Mutations of an antibody Fv against a nuclear transport factor 2 family protein

The binder covered a surface of charged helices and an adjoining pair of strands with their connecting loop. This surface belonged to a nuclear transport factor 2 family protein from Comamonadaceae, possibly one domain of a larger protein. All structures and binding effects were computed, and none was measured.

Target sequence: MNLEEQLRAERECTRLCNDFAWSVDQCDYDAFVRLFADDGVFERGGQASEGSAAIRSFLDGRPQGRVTRHLCANIRIDMTSAETAVGTCSALMFQAPAESSATPSQPLPVSTPVVVDYVDDYVLTHVGWKFKKRRTMLVFQP

Starting Fv: VH: EVQLQQSGTVLARPGASVKMSCEASGYGGEQNANHWVKQRPGQGLEWIGAINREYKKPSYIQKFKGKAKLTAVTSTTSVYMELSSLTNEDSAVYYCTLELVYSFKLYWGQGTLVTVSA VL: EIVLTQSPVTLSVTPGDSVSLSCRASRDIASNLHWFQQTSHESPRLLIKYAHTRDSGIPSRFSGSGSGTDFTLSINSVETEDFGMYFCQQDSSEHSTFGGGTKLEIK

Modelled complex:
Amino acid sequence: MNLEEQLRAERECTRLCNDFAWSVDQCDYDAFVRLFADDGVFERGGQASEGSAAIRSFLDGRPQGRVTRHLCANIRIDMTSAETAVGTCSALMFQAPAESSATPSQPLPVSTPVVVDYVDDYVLTHVGWKFKKRRTMLVFQP
Amino acid sequence: EVQLQQSGTVLARPGASVKMSCEASGYGGEQNANHWVKQRPGQGLEWIGAINREYKKPSYIQKFKGKAKLTAVTSTTSVYMELSSLTNEDSAVYYCTLELVYSFKLYWGQGTLVTVSA
Amino acid sequence: EIVLTQSPVTLSVTPGDSVSLSCRASRDIASNLHWFQQTSHESPRLLIKYAHTRDSGIPSRFSGSGSGTDFTLSINSVETEDFGMYFCQQDSSEHSTFGGGTKLEIK
């Protein structure tokens, strides 16, 4: 794999990390699920959602009106082959309960964030790079 | 503005091969793939396969493995489909699409008519 | 491979009628189903993505519902420009398939 191909793959896997956070926070669950390979795994709290249907079911269980913001940092991507990669990503997650309501003139009060680390496997598909597995490691909580 | 332009009508004999092109422009840097779809006159749509232009990783539905070959050239914005061992059953319109993978925006080309006759 | 079965094959209606078109998947595909319209001599156009979301510029008389294996495209008060073919599609990281189509024709 030449350097240009490696840099492009690293950029695309980094984009997956940011799109994961953005899509879940915007409740764009169709976009979220598409970030994963069809047999991809999202693991959180020792529980795994295996495949697109299970991942969507997990997302559909989120309370409506709950507000979250996941801020990604420390994204590291390492190629393991021309078609596979691994990586880590940290996130700060701020949240407000489902009864909360933000308006353009009245932002929600800041919460103490949850801090997580993601440990990720990536795979190249015919449409591009996707998560093969994203594993969530809880690091800090209020 | 995204535009897809497909190559022109092909008249071919049984047993021959044909190679058609699909050229995309006006899209941004988002990860994308081209899909190919067959439609015989008065018939439904059949997905043939897809290829990501940057990684040149094709995928095919089983029916078209060995019949269709998808290729891309990184130095151009074009992707290609070659159909081999043509028969009358290959006479169809072949559409190329562009999928922007993360936003799921889908653009269709105008189609390439292939007519196979003795 | 995932099979999509559309029904009915043909649906004859009068303008102003409301109709529902069915698409059934051979296995659970969550909401990864899209609906297309094709009028004669034109490329298909995307109507509904992810089972429920209208594509940009699609009239509100078109709506989609369902998840898992059973999906429905609804057209509320059919207009004369709506006659033509309707296809469902699933797509995956490995392959995509289309349903056989439903022809919506004037009665």
């Amino acid at each position: 794999m030449n350097l240009e191909e490696q840099l492009r793959a690293e950029r695309e896997c980094t984009r997956l990390c940011n799109d994961f956070a953005w899509s879940v926070d915007q409740c764009d669950y169709d976009a979220f699920v598409r970030l994963f390979a069809d047999d991809g795994v999202f693991e959180r709290g020792g529980q795994a959602s295996e495949g697109s249907a299970a991942i969507r079911s997990f997302l559909d269980g989120r309370p409506q009106g709950r507000v979250t913001r996941h801020l990604c940092a420390n994204i590291r991507i390492d190629m393991t082959s021309a078609e596979t990669a691994v990586g880590t990503c940290s996130a700060l997650m701020f949240q407000a309960p489902a009864e909360s309501s933000a308006t353009p003139s009245q932002p929600l009060p800041v919460s103490t964030p949850v801090v997580v680390d993601y440990v990720d496997d990536y795979v190249l598909t015919h449409v591009g790079w996707k998560f093969k597995k994203r594993r969530t490691m809880l690091v800090f909580q209020p | 503005e995204v535009q897809l332009q497909q190559s022109g009508t092909v008249l071919a004999r049984p047993g021959a091969s044909v190679k058609m092109s699909c050229e995309a422009s006006g899209y941004g840097g988002e990860q994308n793939a081209n899909h190919w779809v067959k439609q015989r006159p008065g018939q439904g749509l059949e997905w043939i396969g897809a290829i990501n232009r940057e990684y040149k990783k094709p995928s095919y539905i089983q029916k078209f493995k060995g019949k269709a070959k998808l290729t891309a050239v990184t130095s151009t914005t074009s992707v290609y489909m070659e159909l081999s061992s043509l028969t009358n059953e290959d006479s169809a319109v072949y559409y190329c699409t562009l999928e922007l993978v993360y936003s799921f925006k889908l653009y269709w080309g105008q189609g390439t008519l292939v007519t196979v006759s003795a | 491979e995932i099979v999509l079965t559309q029904s009915p094959v043909t649906l004859s209606v009068t303008p102003g009628d409301s109709v529902s078109l069915s698409c059934r998947a051979s296995r659970d595909i969550a909401s990864n189903l899209h609906w297309f319209q094709q009028t004669s001599h034109e490329s298909p156009r995307l109507l509904i993505k992810y089972a429920h979301t209208r594509d940009s510029g699609i009239p509100s008389r078109f709506s989609g519902s369902g998840s898992g294996t059973d999906f429905t495209l609804s057209i509320n008060s059919v207009e004369t420009e709506d006659f033509g073919m309707y296809f469902c599609q699933q797509d995956s990281s490995e392959h995509s398939t289309f349903g056989g189509g439903t022809k919506l024709e004037i009665k």

Numbering runs sequentially along each chain and follows no antibody scheme. Binder residues are marked heavy-chain or light-chain, and their contact partners are target residues. Each mutant was made from, and compared with, the best design so far, called the incumbent.

(1) The mutant with glutamate in place of heavy-chain Phe104 and asparagine in place of light-chain Tyr50 behaved in the model as a severely compromised binder. Both aromatic rings had lain against target Arg34, and the tyrosine had also hydrogen-bonded to it and touched Asp30. Stripping this arginine of both rings may have been costly, but the mutant's pose was too uncertain to tell.

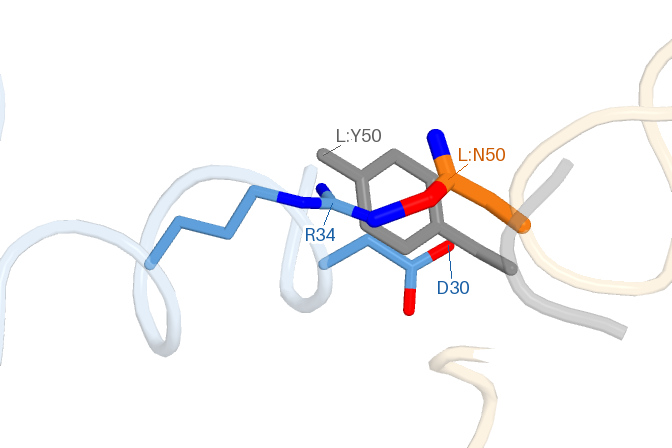
Asparagine in place of light-chain Tyr50 near target Asp30 and Arg34, with the old side chain gray, the new one orange and target residues blue. Throughout, dashed lines are the polar contacts of just the one model drawn; some don't hold up in repeat predictions, and the text doesn't count them.

(2) Phenylalanine in place of heavy-chain Ser59, with alanine in place of light-chain Tyr50, had little predicted effect on binding. The alanine still touched Asp30 but lost Arg34, while the phenylalanine added Thr125 to the serine's contact with His126. The tyrosine was thus dispensable here, perhaps because the new ring compensated.

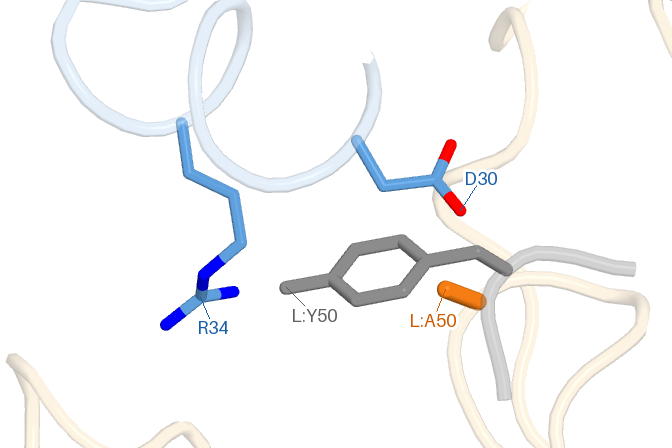
Alanine in place of light-chain Tyr50, with target Asp30 and Arg34.

(3) Checked in silico, threonine in place of heavy-chain Ala33 with methionine in place of heavy-chain Ile51 looked like a major downgrade. The CDR-H1 alanine had rested on Val127 in the target's loop, and the isoleucine had only grazed His126. Threonine may have crowded the loop, although no reliable pose emerged and neither mutation was tested alone.

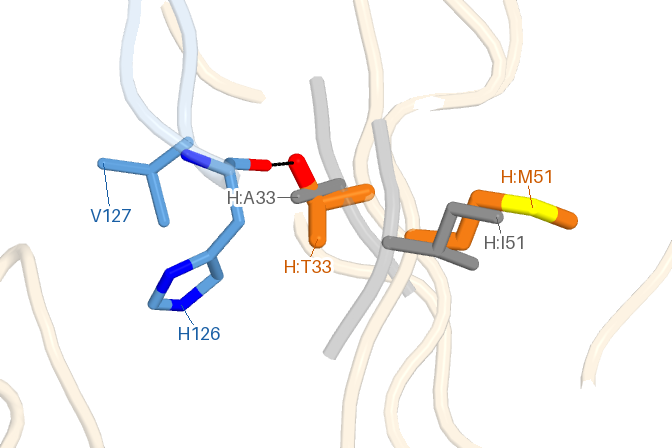
Threonine in place of heavy-chain Ala33 and methionine in place of heavy-chain Ile51, with target His126 and Val127.

(4) With tyrosine in place of light-chain Ser31, the Fv was expected to bind about as before. The CDR-L1 serine had scarcely reached Asp30 and Arg56, whereas the tyrosine lay against Arg56 and hydrogen-bonded to Asp60. These added contacts brought no clear benefit, and the incumbent was retained.

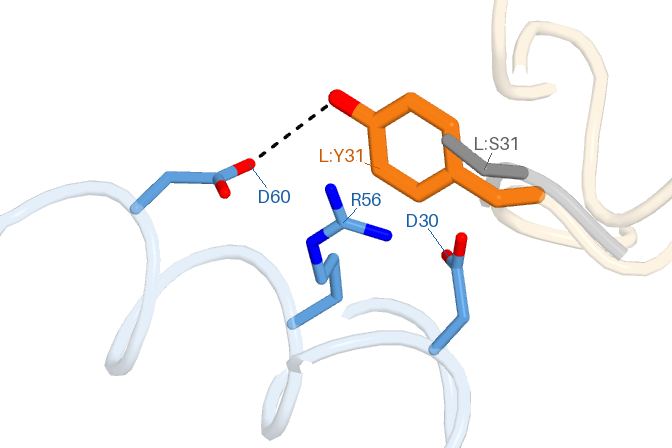
Tyrosine in place of light-chain Ser31, with target Asp30, Arg56 and Asp60.

(5) The mutant with valine in place of light-chain Tyr50 and tyrosine in place of light-chain Ser92 was modelled as a compromised binder. Tyr50 had engaged Asp30 and Arg34, and the serine had only brushed Asp38. The new pose could not be trusted, and since alanine had been tolerated at position 50, losing that ring was not a sufficient explanation.

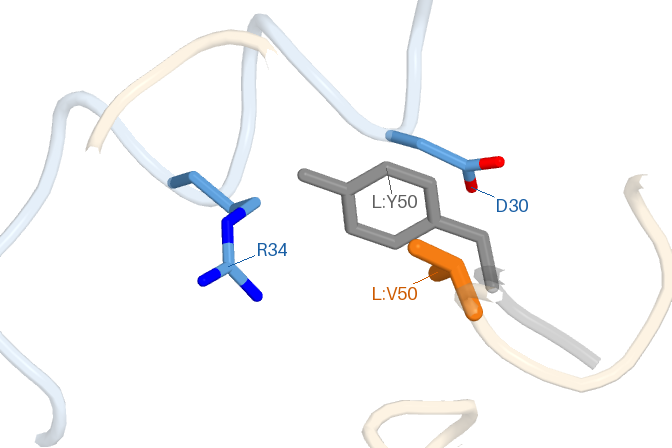
Valine in place of light-chain Tyr50, with target Asp30 and Arg34.

(6) Leucine in place of heavy-chain Asn52, with lysine in place of light-chain Asn32, improved predicted binding. The CDR-H2 leucine gave up the asparagine's hydrogen bond to the Val127 backbone but spread across Leu124, His126, Val127 and Gly128, a largely nonpolar patch. The lysine replaced a glancing contact with Arg34 by a salt bridge to Asp38 and a hydrogen bond to Ser52. Either could have produced the gain, and both were carried forward in the new incumbent.

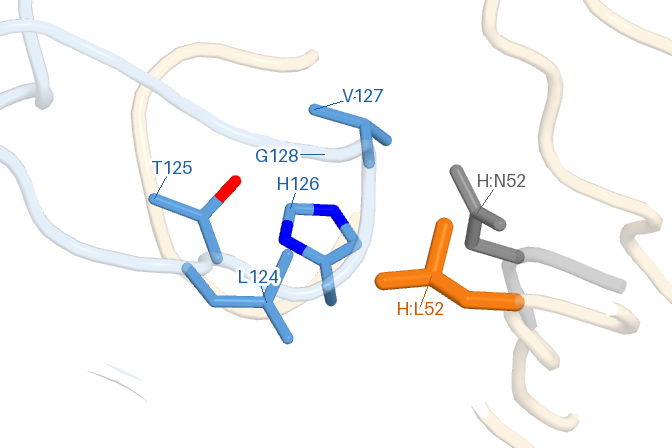
Leucine in place of heavy-chain Asn52, with target residues Leu124 to Gly128.

(7) On computational evaluation, leucine in place of heavy-chain Gln31 with isoleucine in place of heavy-chain Leu52 appeared to be a downgrade. Leucine at position 31 kept Glu12 but lost Gly128 and the glutamine's hydrogen bond to the Trp129 backbone. The isoleucine, which branches closer to the main chain, no longer reached Leu124 or Gly128. Both losses plausibly loosened the hold on the loop.

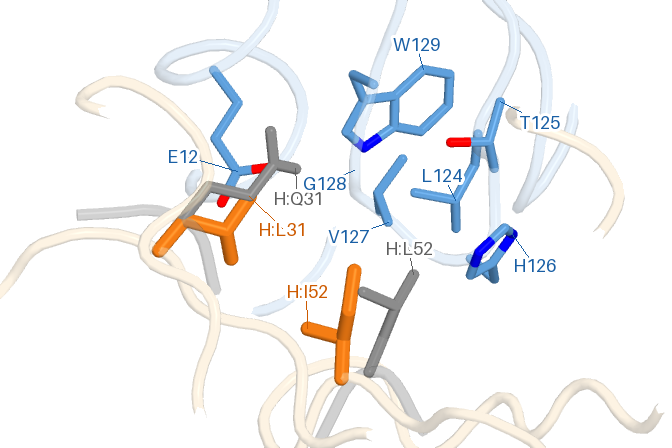
Leucine in place of heavy-chain Gln31 and isoleucine in place of heavy-chain Leu52, with target Glu12 and Leu124 to Trp129.

(8) Given tyrosine in place of heavy-chain Leu52 and alanine in place of heavy-chain Tyr55, the Fv was predicted to bind far worse. The new tyrosine preserved most of the leucine's packing. The alanine, however, only skimmed Leu124, where Tyr55 had contacted Arg8, Leu124 and Trp129 and hydrogen-bonded to the last. Removing this bridge between helix and strands was the likelier cause, though it was not isolated.

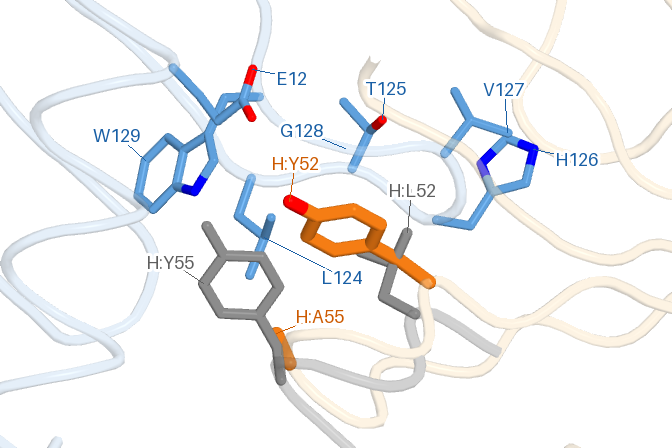
Tyrosine in place of heavy-chain Leu52 and alanine in place of heavy-chain Tyr55, with target Glu12 and Leu124 to Trp129.

(9) The mutant with aspartate in place of heavy-chain Gln31 behaved computationally as a much poorer binder. The aspartate formed salt bridges with Arg8 and Arg11, but sat close to the like-charged Glu12 and lost the glutamine's contacts with Gly128 and Trp129. Heavy-chain Ala33 also left Val127. Repulsion and a weaker grip on the loop apparently outweighed the new ion pairs.

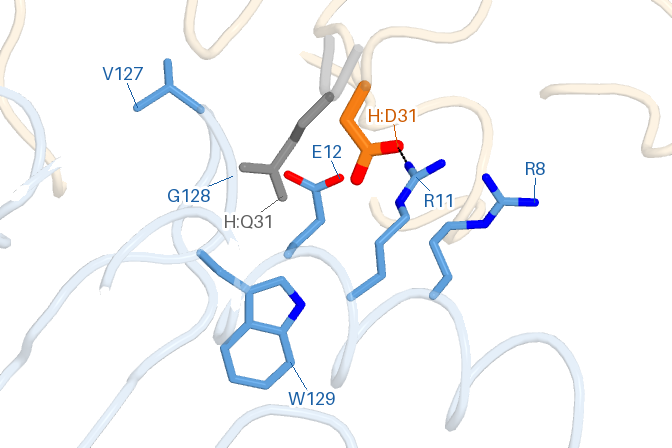
Aspartate in place of heavy-chain Gln31, with target Arg8, Arg11, Glu12 and Val127 to Trp129.

(10) Valine in place of heavy-chain Leu52, with aspartate in place of heavy-chain Tyr102, weakened predicted binding. The shorter valine retained only Val127 from the leucine's patch. The CDR-H3 tyrosine had hydrogen-bonded to Glu12 and leaned on Arg15, whereas the aspartate paired with Arg15 but lay near the acidic Glu12 and Asp19. Lost packing and charge repulsion could each have contributed.

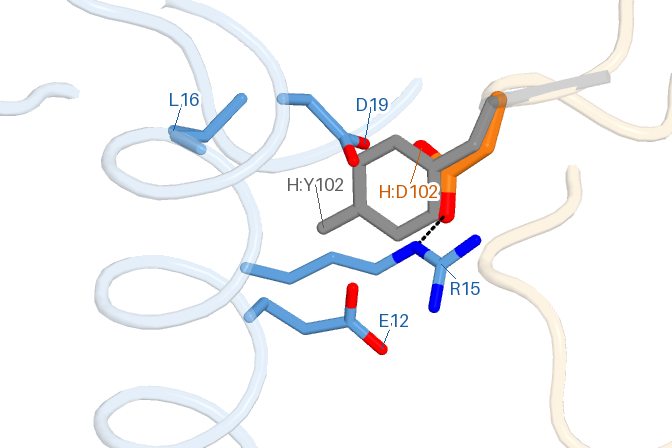
Aspartate in place of heavy-chain Tyr102, with target Glu12, Arg15, Leu16 and Asp19.

(11) In silico, tyrosine in place of heavy-chain Glu54 with glutamate in place of light-chain Asp91 looked like an upgrade. The tyrosine stayed against Arg8 without the former salt bridge, and neighboring heavy-chain Tyr55 gained contacts with Glu5 and Ala9, including a hydrogen bond to the Ala9 backbone. Light-chain Asp91 no longer had a stable partner in the incumbent, and the glutamate only fringed Arg34, Asp38 and Val127. Better seating on the first helix was a possible explanation, and both mutations entered the incumbent.

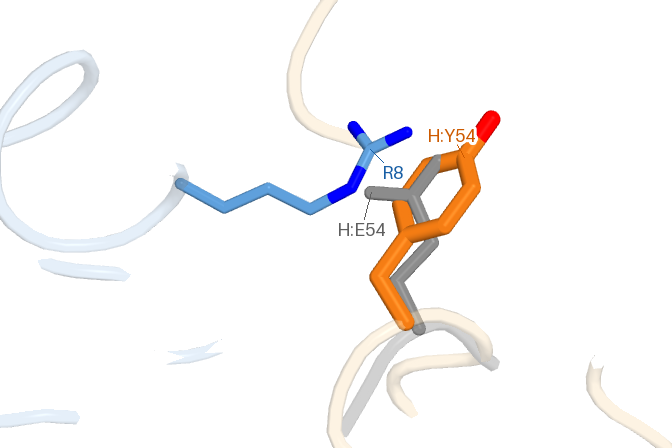
Tyrosine in place of heavy-chain Glu54, with target Arg8.

(12) Isoleucine in place of heavy-chain Tyr102 left the Fv binding essentially no differently in the prediction. A contact with Arg15 was exchanged for one with Asp19, suggesting that this position did not require an aromatic ring. The tyrosine was kept.

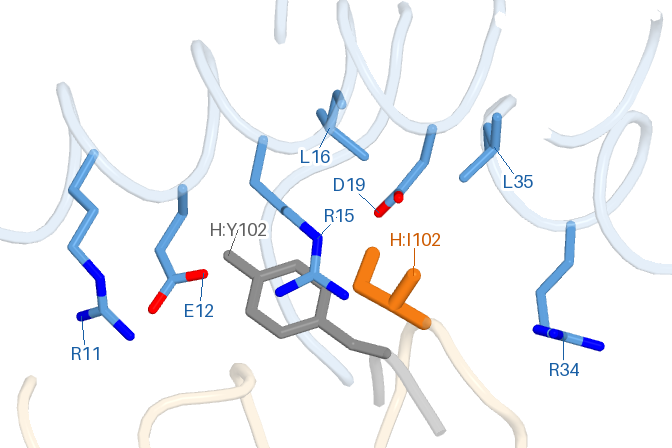
Isoleucine in place of heavy-chain Tyr102, with target residues including Arg15 and Asp19.

(13) The mutant with methionine in place of heavy-chain Leu100 was modelled as roughly equivalent to the incumbent. The leucine had only grazed Arg34 and the methionine made no lasting contact, consistent with a peripheral position. Heavy-chain Gln31 traded its hydrogen bond to Trp129 for one to Glu12 without evident net cost.

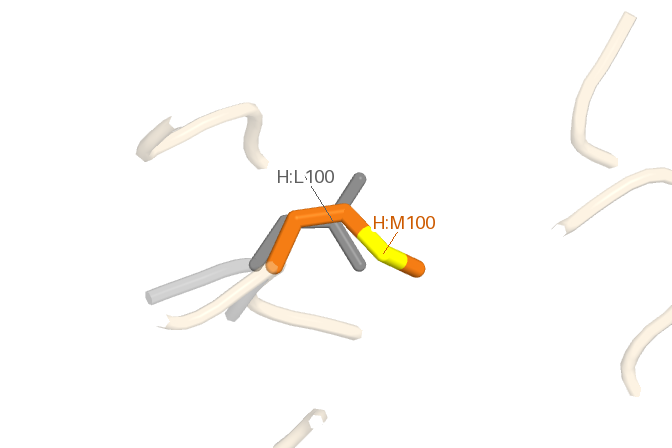
Methionine in place of heavy-chain Leu100, with no target residue near enough to be drawn.

(14) Glycine in place of heavy-chain Lys57, with isoleucine in place of heavy-chain Val101, reduced predicted binding. Glycine forfeited the lysine's salt bridge to Glu83 and its contact with Leu124. The isoleucine still met Val127, but the backbone hydrogen bond from this position to Arg34 disappeared. Either loss could have been responsible.

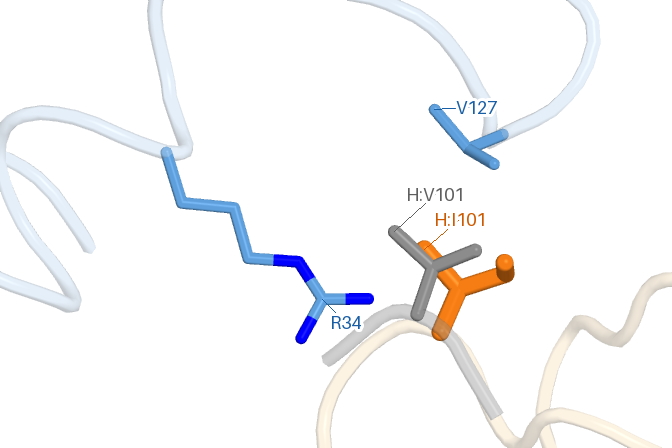
Isoleucine in place of heavy-chain Val101, with target Arg34 and Val127.

(15) Evaluated by computation, phenylalanine in place of light-chain Ser31 looked like an upgrade. The serine had no persistent partner, whereas the ring lay against Arg56, whose flat, charged end suits an aromatic face. The mutation was carried forward. Tyrosine had reached the same arginine without benefit in an earlier background, and the contacts did not explain the difference.

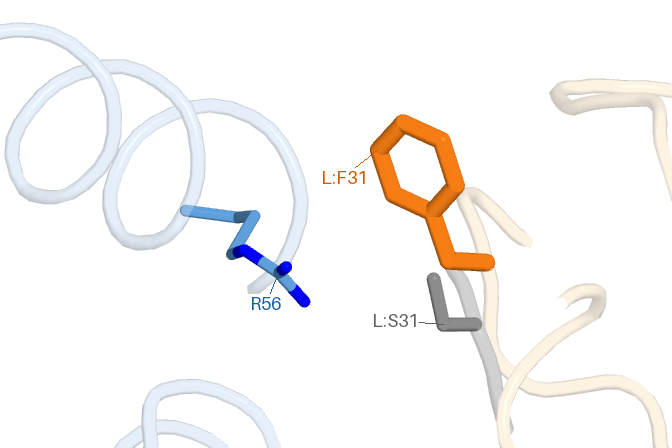
Phenylalanine in place of light-chain Ser31, with target Arg56.

(16) With leucine in place of both heavy-chain Gln31 and light-chain Lys49, the Fv was expected to bind much worse. Position 31 lost its contacts with Glu12, Gly128 and Trp129, and heavy-chain Ala33 came off Val127, suggesting that CDR-H1 had shifted. Light-chain framework position 49 had no regular target contact before or after, although an indirect effect could not be excluded.

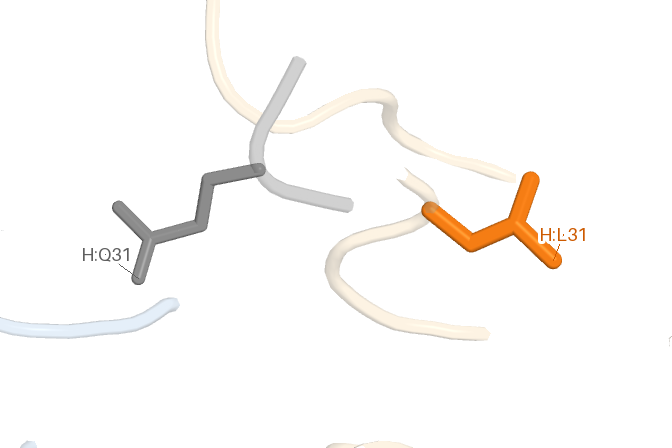
Leucine in place of heavy-chain Gln31, with the old binder superposed on the new pose and no target residue near enough to be drawn.

(17) The mutant with phenylalanine in place of heavy-chain Gln31 and serine in place of heavy-chain Ala50 behaved in the model much like the incumbent. The ring left Gly128 and Trp129 and lay against Arg11 and Glu12. The serine hydrogen-bonded to the backbone of His126, which the alanine had scarcely touched, and this may have offset the glutamine's lost bond. Neither mutation was kept.

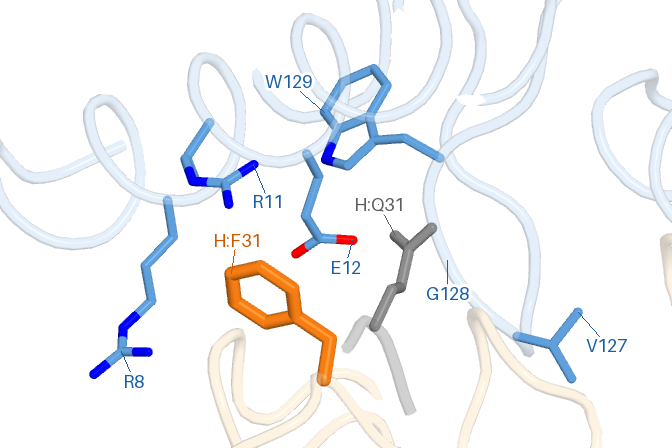
Phenylalanine in place of heavy-chain Gln31, with target Arg8, Arg11, Glu12 and Val127 to Trp129.

The best design overall was mutant 15, which had a confidently modelled interface and was predicted to bind far better than the starting Fv. It had acquired heavy-chain Leu52 and Tyr54 and light-chain Phe31, Lys32 and Glu91.

Final Fv: VH: EVQLQQSGTVLARPGASVKMSCEASGYGGEQNANHWVKQRPGQGLEWIGAILRYYKKPSYIQKFKGKAKLTAVTSTTSVYMELSSLTNEDSAVYYCTLELVYSFKLYWGQGTLVTVSA VL: EIVLTQSPVTLSVTPGDSVSLSCRASRDIAFKLHWFQQTSHESPRLLIKYAHTRDSGIPSRFSGSGSGTDFTLSINSVETEDFGMYFCQQESSEHSTFGGGTKLEIK

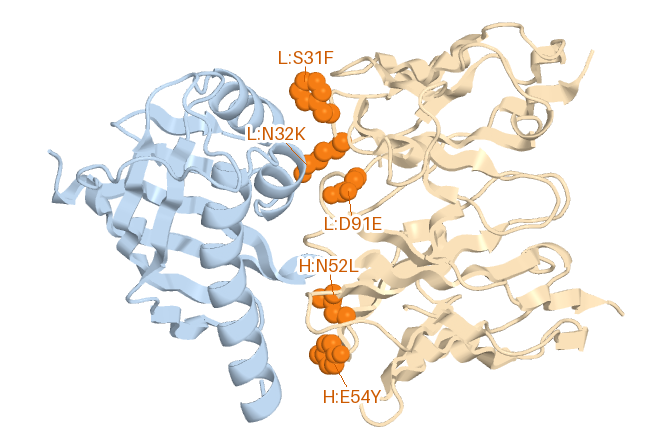
The whole final complex, with the target pale blue, the binder pale orange and the side chains that differ from the start as orange spheres.

The predictions favored a binder that held the target's Leu124 to Trp129 segment with close nonpolar packing and engaged the surrounding arginines with aromatic rings. On the heavy chain, this meant leucine at 52 across the loop, a small residue at 33 against Val127, and tyrosines at 54 and 55 on the first helix, the latter also reaching Trp129. Glutamine at 31 was never bettered, although phenylalanine was tolerated alongside serine at 50. Light-chain Phe31 covered Arg56, while heavy-chain Phe104 and light-chain Tyr50 flanked Arg34. Lysines at heavy-chain 57 and light-chain 32 complemented Glu83 and Asp38.

The predictions disfavored acidic side chains near target Glu12 and Asp19, even when these gained salt bridges. Mutants with isoleucine or valine at heavy-chain 52, leucine at heavy-chain 31, or truncation of heavy-chain Tyr55 or Lys57 also fared worse, as did removal of both rings around Arg34. Most of these preferences rested on paired mutations, and only the predicted benefit of light-chain Phe31 and the predicted penalty of heavy-chain Asp31 were seen in isolation.